Designing a minibinder against YjcQ

The target is the YjcQ protein from Selenomonas, possibly a single domain of it.

Target sequence: MSKDDYHVLAYQLLSYLYDCLRRGEAPDVEQVYWNEAHAAVKVNERYWNYVLKHLADDGYIEGLSFVSVLGRLNAQPRITEAVNITPKGIDYLEENSSMKKAYRVIKGIKDIIPGA

Starting binder sequence: STEEFAKTLSDDQSREIMRNLAARQQKILRKKPTPENEAELERIKNIWYKIKAEYDRRQAARGLQ

Predicted structure:
């Protein structure tokens, strides 16, 4: 899968938030906002904001809202340290992980070692 | 009043003030939503819309958009 795939981006964000939750640490909100890491994989700000919007609307993350910017047609995310994965988001990680899917295939074919 | 102030502005001044208010809004949106920050956001919005309304009224009177 390409690095700019919607499900890859969703999985990475949800994994980060879940790791923060499991460690009892607030996430760094600047990492949740569009940033240099997204640019490095050619994910533009509009696309990243689309990912955030739909993950929030679908109930996978919470602790953010979308606010109209004066003089502009689009809304921008407003993210606080309360940003967090939800139980639905954790379910998403379990069922949509490429690592889990790959592991299930390997486990089902007992004598095959994953290739490089 | 803000409406009276808006009437004193040139087109260039109106555009500059609206741009600066929008930039200030974006900075505050990145801050924690304290009562102080929320009040400032509301004040910025109110001023921006009043300047915008007067600016648009002037452009419409000139046949511009």
């Amino acid at each position: 899968m390409s690095k700019d795939d919607y499900h890859v981006l969703a999985y990475q964000l949800l994994s980060y938030l879940y790791d923060c939750l499991r460690r009892g640490e607030a996430p760094d909100v600047e990492q949740v906002y569009w940033n240099e890491a997204h640019a490095a994989v050619k994910v533009n700000e509009r696309y990243w904001n689309y990912v955030l919007k739909h993950l929030a609307d679908d109930g996978y993350i919470e602790g953010l809202s979308f606010v109209s910017v004066l003089g502009r047609l689009n809304a921008q995310p407003r993210i606080t340290e309360a940003v967090n994965i939800t139980p639905k988001g954790i379910d998403y990680l379990e069922e949509n992980s490429s690592m889990k899917k790959a592991y299930r295939v390997i486990k089902g074919i007992k004598d095959i070692i994953p290739g490089a | 009043s803000t409406e009276e102030f808006a009437k004193t502005l040139s087109d260039d001044q109106s555009r500059e003030i609206m741009r600066n208010l929008a930039a200030r809004q974006q900075k505050i949106l990145r801050k924690k939503p304290t009562p102080e920050n929320e009040a400032e956001l509301e004040r910025i919005k109110n001023i921006w819309y009043k300047i915008k309304a007067e600016y648009d009224r002037r452009q419409a009177a000139r046949g511009l958009q």

All structures and binding outcomes here are computational predictions, and none has been measured.

1. Q: What does Arg58→Lys do in the binder's third helix? A: Predicted binding is essentially unchanged, so the starting design remains the baseline. Both side chains are long and positive, and neither makes lasting contact with the target.

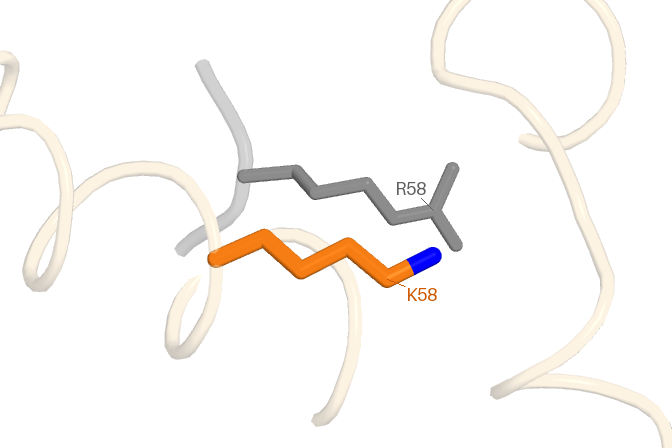
Arg58→Lys, with no target residue near enough to draw; close-ups show the old side chain in gray, the new in orange and target residues in blue. Each close-up shows one of several predicted models, with close polar atoms joined by dashes; the text follows the consensus of the predictions, so the two can differ.

2. Q: How does Gln25→Met fare in the second helix? A: It is a far poorer predicted binder and is dropped. Gln25 hydrogen-bonds to the backbone of target Ser68 and Leu70 and rests against Leu70. Methionine has similar reach but lacks the amide, which may explain why the mutant finds no reliable binding position.

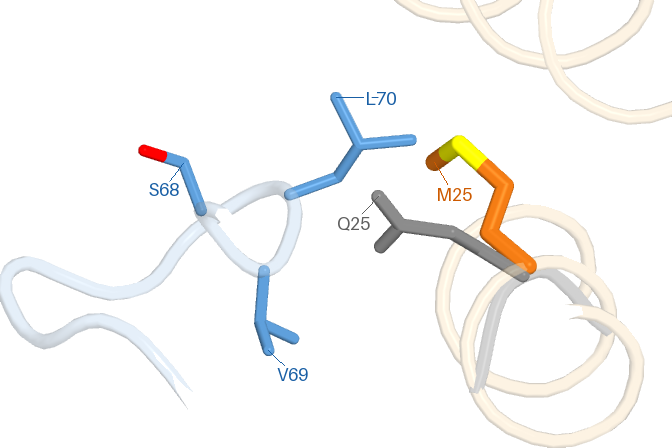
Gln25→Met, overlaid on the baseline pose, with target Ser68, Val69 and Leu70.

3. Q: What follows from Thr34→Gly, in the loop between the second and third helices? A: The modelled interface holds level, and Thr34 stays. Neither residue engages the target, and the loop seems to tolerate glycine's extra flexibility here.

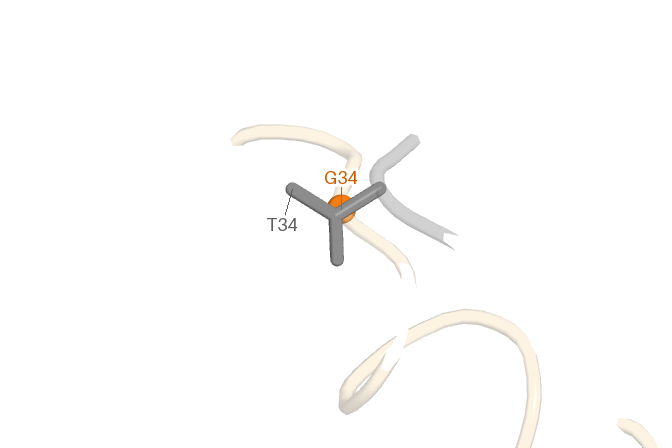
Thr34→Gly, with no target residue within drawing range.

4. Q: What about Ile28→Val, in the second helix? A: Little change in affinity is expected, and the baseline stands. Ile28 only grazes target Arg78, and the shorter valine gives that up. Meanwhile, binder Gln26 gains contact and a backbone hydrogen bond with target Gln76, to no clear net benefit.

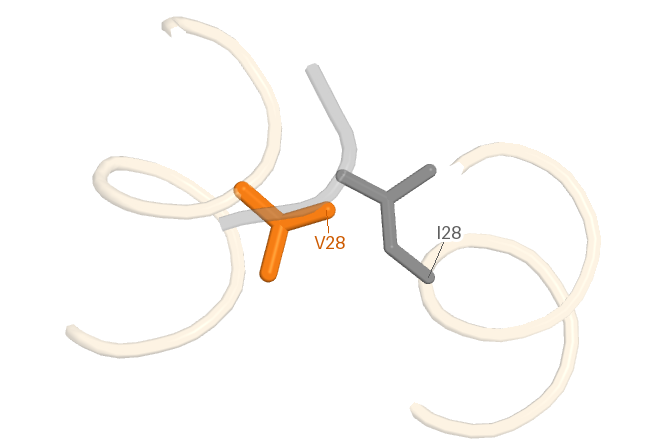
Ile28→Val, with no target residue close enough to show.

5. Q: How does Gln26→Val, in the same helix, compare? A: This mutant is a better predicted binder and becomes the baseline. Gln26 lies against target Val69. Valine keeps that contact and adds packing and a backbone hydrogen bond with target Gln76, while binder Pro33 leaves target Thr80. Similar Gln76 contacts bring no gain in mutant 4, so the benefit may come from placing a compact, nonpolar side chain beside Val69.

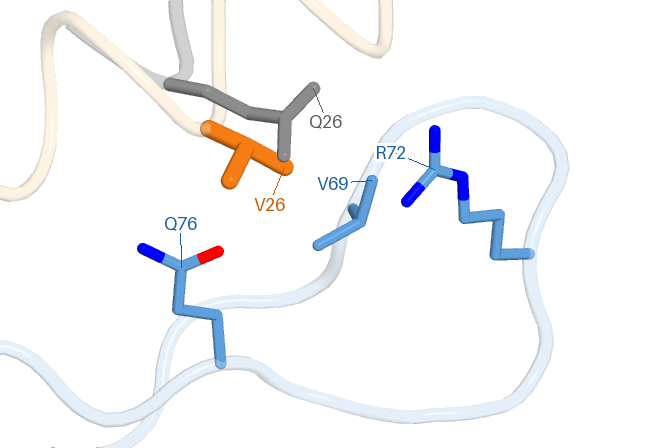
Gln26→Val, with target Val69, Arg72 and Gln76.

6. Q: What happens with Glu4→Ala + Phe5→Trp + Asn37→Arg? A: The modelled interface improves, and all three mutations are carried forward. Positions 4 and 5, in the first helix, stay clear of the target, while Arg37, in the third, just brushes target Arg78. Binder Arg30 leaves target Glu30 and Tyr33 for a salt bridge with target Glu45. Binder Leu29 gains contact with target Gln76 and Pro33 with target Arg78, though Val26 loses its backbone hydrogen bond. The rearrangement may account for the gain, but no single mutation can be credited.

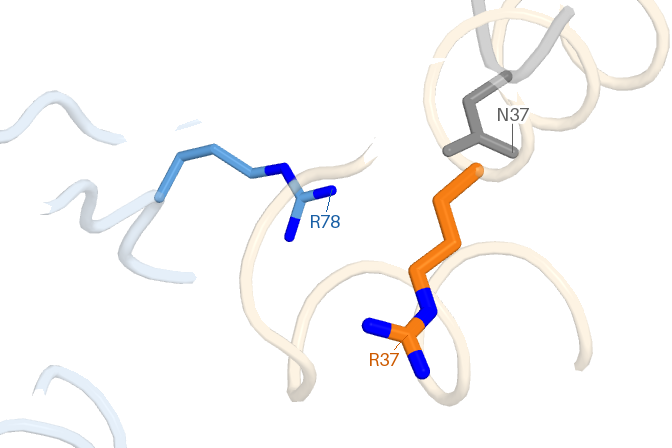
Asn37→Arg, with target Arg78.

7. Q: What is the effect of Ser10→Thr, in the loop after the first helix? A: The mutant is about equal as a predicted binder, so Ser10 remains. Threonine keeps the hydroxyl and adds a methyl group at a site that does not engage the target.

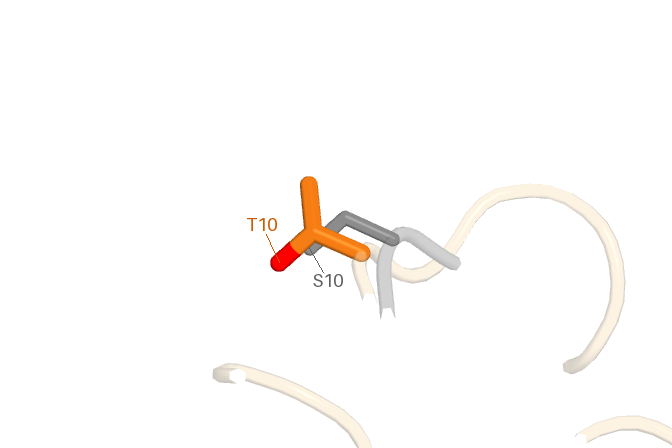
Ser10→Thr, with no target residue near enough to appear.

8. Q: How does Pro35→Lys play out at the start of the third helix? A: It is expected to reduce affinity and is set aside. Neither residue holds on to the target, so contacts do not explain the loss. Proline often suits the first turn of a helix, and its rigidity may help shape the preceding loop.

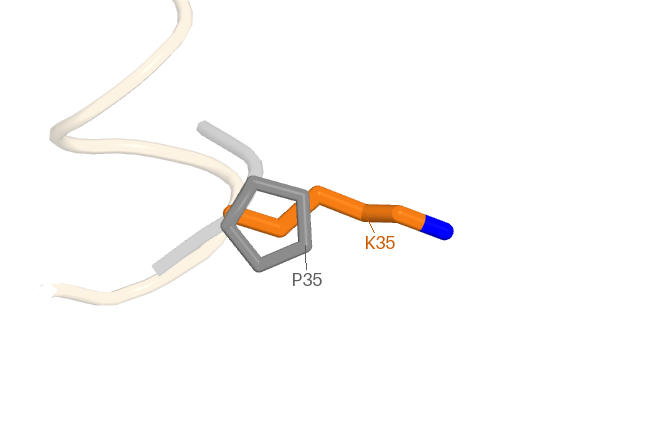
Pro35→Lys, with no target residue in drawing range.

9. Q: What comes of Lys45→Thr, in the middle of that helix? A: The modelled interface deteriorates, and the binder keeps Lys45. Both residues only skim target Leu70, leaving no obvious contact to blame. Threonine branches close to the backbone and favors helices less than lysine, which could be the cost.

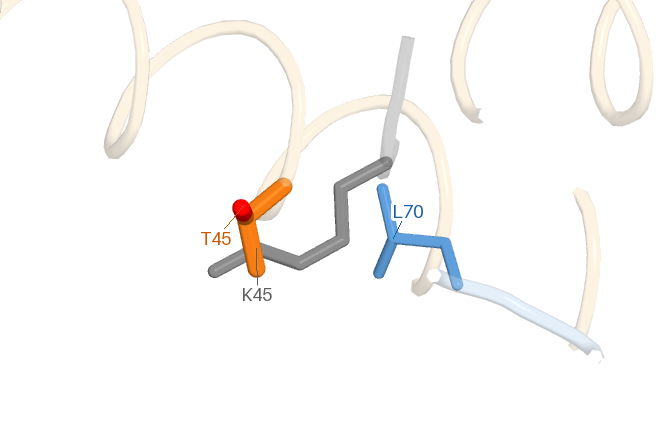
Lys45→Thr, with target Leu70.

10. Q: What does Gln13→Glu + Asp56→Glu + Ala60→Lys do across the second and third helices? A: The combination is a poorer predicted binder and is not kept. None of these positions has a persistent target contact before or after. Binder Leu29 even gains a backbone hydrogen bond with target Tyr33, so the contacts offer no explanation, and the mutations' effects cannot be separated.

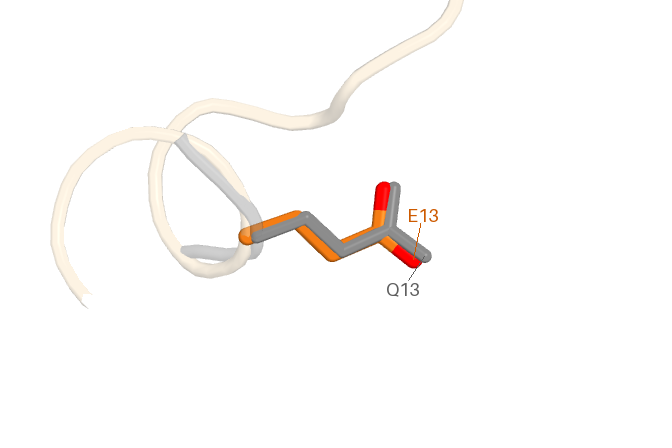
Gln13→Glu, with the baseline binder overlaid on the new pose and no target residue close enough to draw.

11. Q: How does the binder respond to Ile28→Trp + Lys32→Tyr + Trp48→Tyr? A: The modelled interface deteriorates sharply, and all three are discarded. In the baseline, Ile28 has a backbone hydrogen bond with target Arg78. The loop residue Lys32 lies against target Val29 and forms a salt bridge with target Glu81, while Trp48, in the third helix, covers target Leu70 and Gly71. The mutant has no dependable pose. Added bulk at 28, lost charge at 32 or a smaller ring at 48 could each contribute.

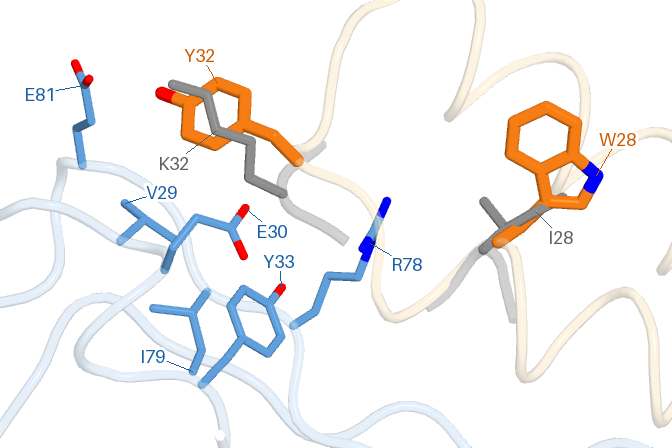
Lys32→Tyr and Ile28→Trp, overlaid on the baseline pose, with target Val29, Glu30, Tyr33, Arg78, Ile79 and Glu81.

12. Q: Where does Pro33→Gln, in the same loop, leave the design? A: Affinity is expected to fall, so Pro33 stays. Proline sits against target Arg78 and Thr80, whereas glutamine keeps only Arg78. Binder Arg30 also abandons target Glu45 and returns to target Glu30 and Tyr33. The proline ring probably provides both a packing surface and a restraint on the loop.

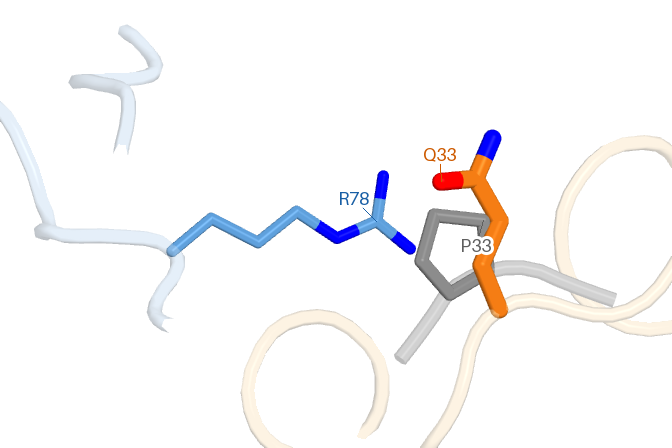
Pro33→Gln, with the baseline binder overlaid on the new pose and target Arg78 drawn.

13. Q: And Lys31→His, also in that loop? A: This mutation is expected to enhance affinity, and it joins the baseline. Lys31 has a backbone hydrogen bond with target Arg78, while His31 has one with target Tyr33 instead. Binder Lys32 adds another with target Glu30. Since these involve the backbone, histidine may help by letting the loop settle differently. Shedding a positive charge near Arg78 could also contribute.

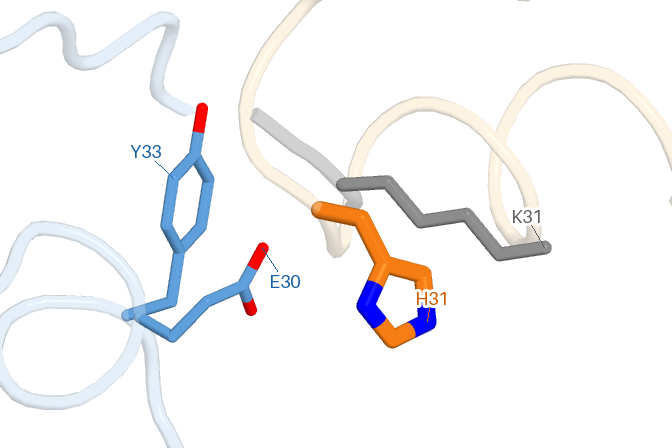
Lys31→His, with target Glu30 and Tyr33.

14. Q: What does Leu29→Ile do near the end of the second helix? A: It makes a much poorer predicted binder, and Leu29 is retained. Isoleucine keeps leucine's contacts with target Val67 and Gln76 and even adds packing and a backbone hydrogen bond with target Arg78. However, binder His31 loses its bond with target Tyr33, and Lys32 lets go of target Val29 and Glu30. Branching nearer the backbone plausibly displaces the adjoining loop, so local gains come at the neighbors' expense.

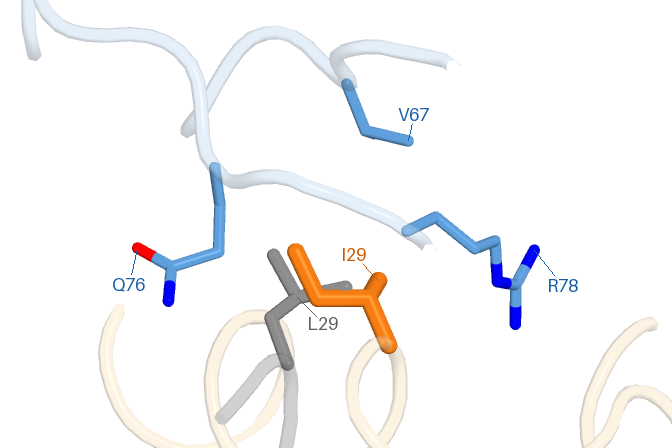
Leu29→Ile, with target Val67, Gln76 and Arg78.

15. Q: How does Gln25→Leu compare with the baseline? A: A large drop in affinity is expected, and the mutation is rejected. No convincing pose emerges. Leucine might seem a natural partner for target Leu70, but, like methionine, it cannot supply glutamine's hydrogen bonds to the backbone of target Ser68 and Leu70.

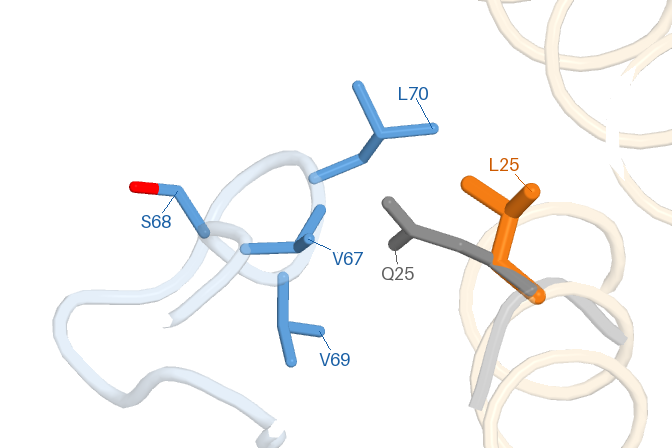
Leu25 from Gln25→Leu, overlaid on the baseline pose, with target Val67, Ser68, Val69 and Leu70.

16. Q: What follows from Arg37→Met, early in the third helix? A: The modelled interface deteriorates badly, so Arg37 stays. Neither side chain has a stable target contact, yet the binder shifts. Its Gln25 loses the bond to target Ser68, Ala22 slides from target Leu70 to Gly71, and Leu29 leaves target Gln76. New links from binder Leu29 to target Arg78 and binder Arg30 to target Tyr33 evidently do not compensate. Arg37 may support the pose indirectly, though the contacts do not reveal how.

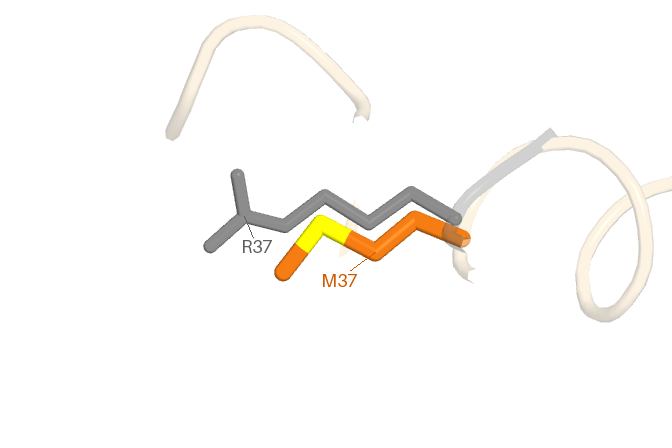
Arg37→Met, with the baseline binder overlaid on the new pose and no target residue near enough to show.

17. Q: What does Lys32→Tyr do on its own? A: Predicted binding stays about the same, and Lys32 is kept. Tyrosine gives up the salt bridge with target Glu81 and the backbone bond with target Glu30. In exchange, it hydrogen-bonds to the backbone of target Pro27 and spreads over target Val29, Ile79, Thr80 and Glu81. Nearby, binder Arg30 switches from target Glu45 to Glu30, and binder Leu29 replaces His31 in bonding to target Tyr33. The trades appear to balance. This suggests that mutant 11 suffers from its other mutations or their combination, although its baseline differs.

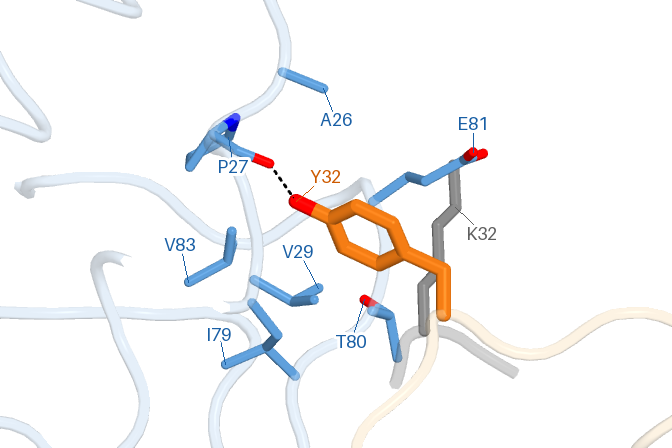
Lys32→Tyr, with the baseline binder overlaid on the new pose and target residues including Pro27, Val29, Ile79, Thr80 and Glu81.

18. Q: What is the result of Glu38→Lys, in the third helix? A: The mutant is a far poorer predicted binder and goes no further. Glu38 forms a salt bridge with target Arg78, which lysine cannot form and would tend to repel. The binder shifts, with Gln25 losing target Ser68, Leu29 losing target Val67, and Ala22 moving from target Leu70 to Gly71. Binder Arg30 and Lys45 gain contact with target Tyr33 and Leu70, respectively, but the lost charge pair seems to matter more.

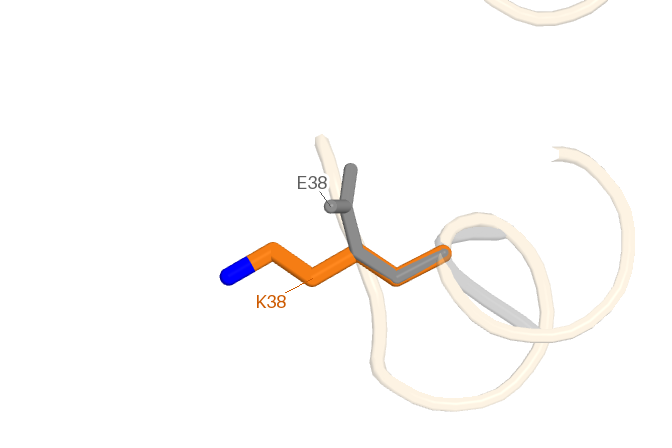
Glu38→Lys, with the baseline binder overlaid on the new pose and no target residue within drawing range.

19. Q: How does Gln25→Val fare? A: The modelled interface deteriorates severely, and Gln25 stays. Valine is short and nonpolar, with no way to hydrogen-bond its side chain to target Ser68 or Leu70, and the mutant lacks a trustworthy pose. Methionine, leucine and valine differ in shape but share this result, pointing to the missing amide as the likely cause.

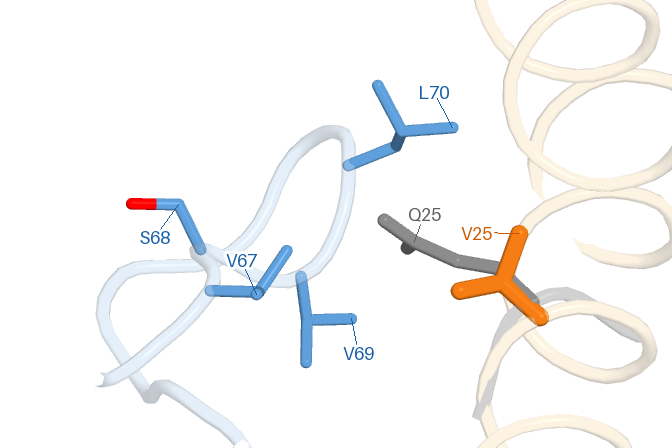
Gln25→Val, overlaid on the baseline pose, with target Val67, Ser68, Val69 and Leu70.

The best design overall is mutant 13, which carries Glu4→Ala + Phe5→Trp + Gln26→Val + Lys31→His + Asn37→Arg. It is a far better predicted binder than the starting design, and its interface is modelled with confidence.

Final binder sequence: STEAWAKTLSDDQSREIMRNLAARQVKILRHKPTPEREAELERIKNIWYKIKAEYDRRQAARGLQ

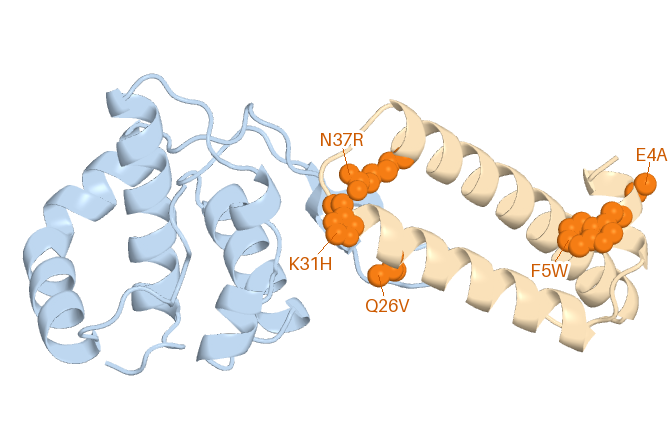
The final complex, with the target in pale blue, the binder in pale orange and side chains that differ from the start as orange spheres.

What, then, does YjcQ want from a binder? The predictions favor a polar anchor amid nonpolar packing along target residues 67 to 71. Binder Gln25 supplies the anchor by bonding to the backbone of Ser68 and Leu70. Around it, the binder's small Ala22 and aromatic Trp48 and Tyr49 meet target Leu70, its compact Val26 meets Val69 and Gln76, and its Leu29 meets Val67 and Gln76.

They also favor matched charges, with acidic binder Glu38 facing target Arg78 and basic binder Arg30 near target Glu45. In the binder's loop, His31 is preferred to lysine and Pro33 to glutamine, while position 32 accepts either lysine for a salt bridge with target Glu81 or tyrosine for broader packing. Binder Pro35, Arg37 and Lys45 are worth keeping despite little direct contact.

The changes to avoid, on these predictions, are a nonpolar side chain at binder position 25, isoleucine at 29, methionine at 37 and a positive charge at 38. Extra contacts at one position are a poor guide if the anchor or the loop loses its hold.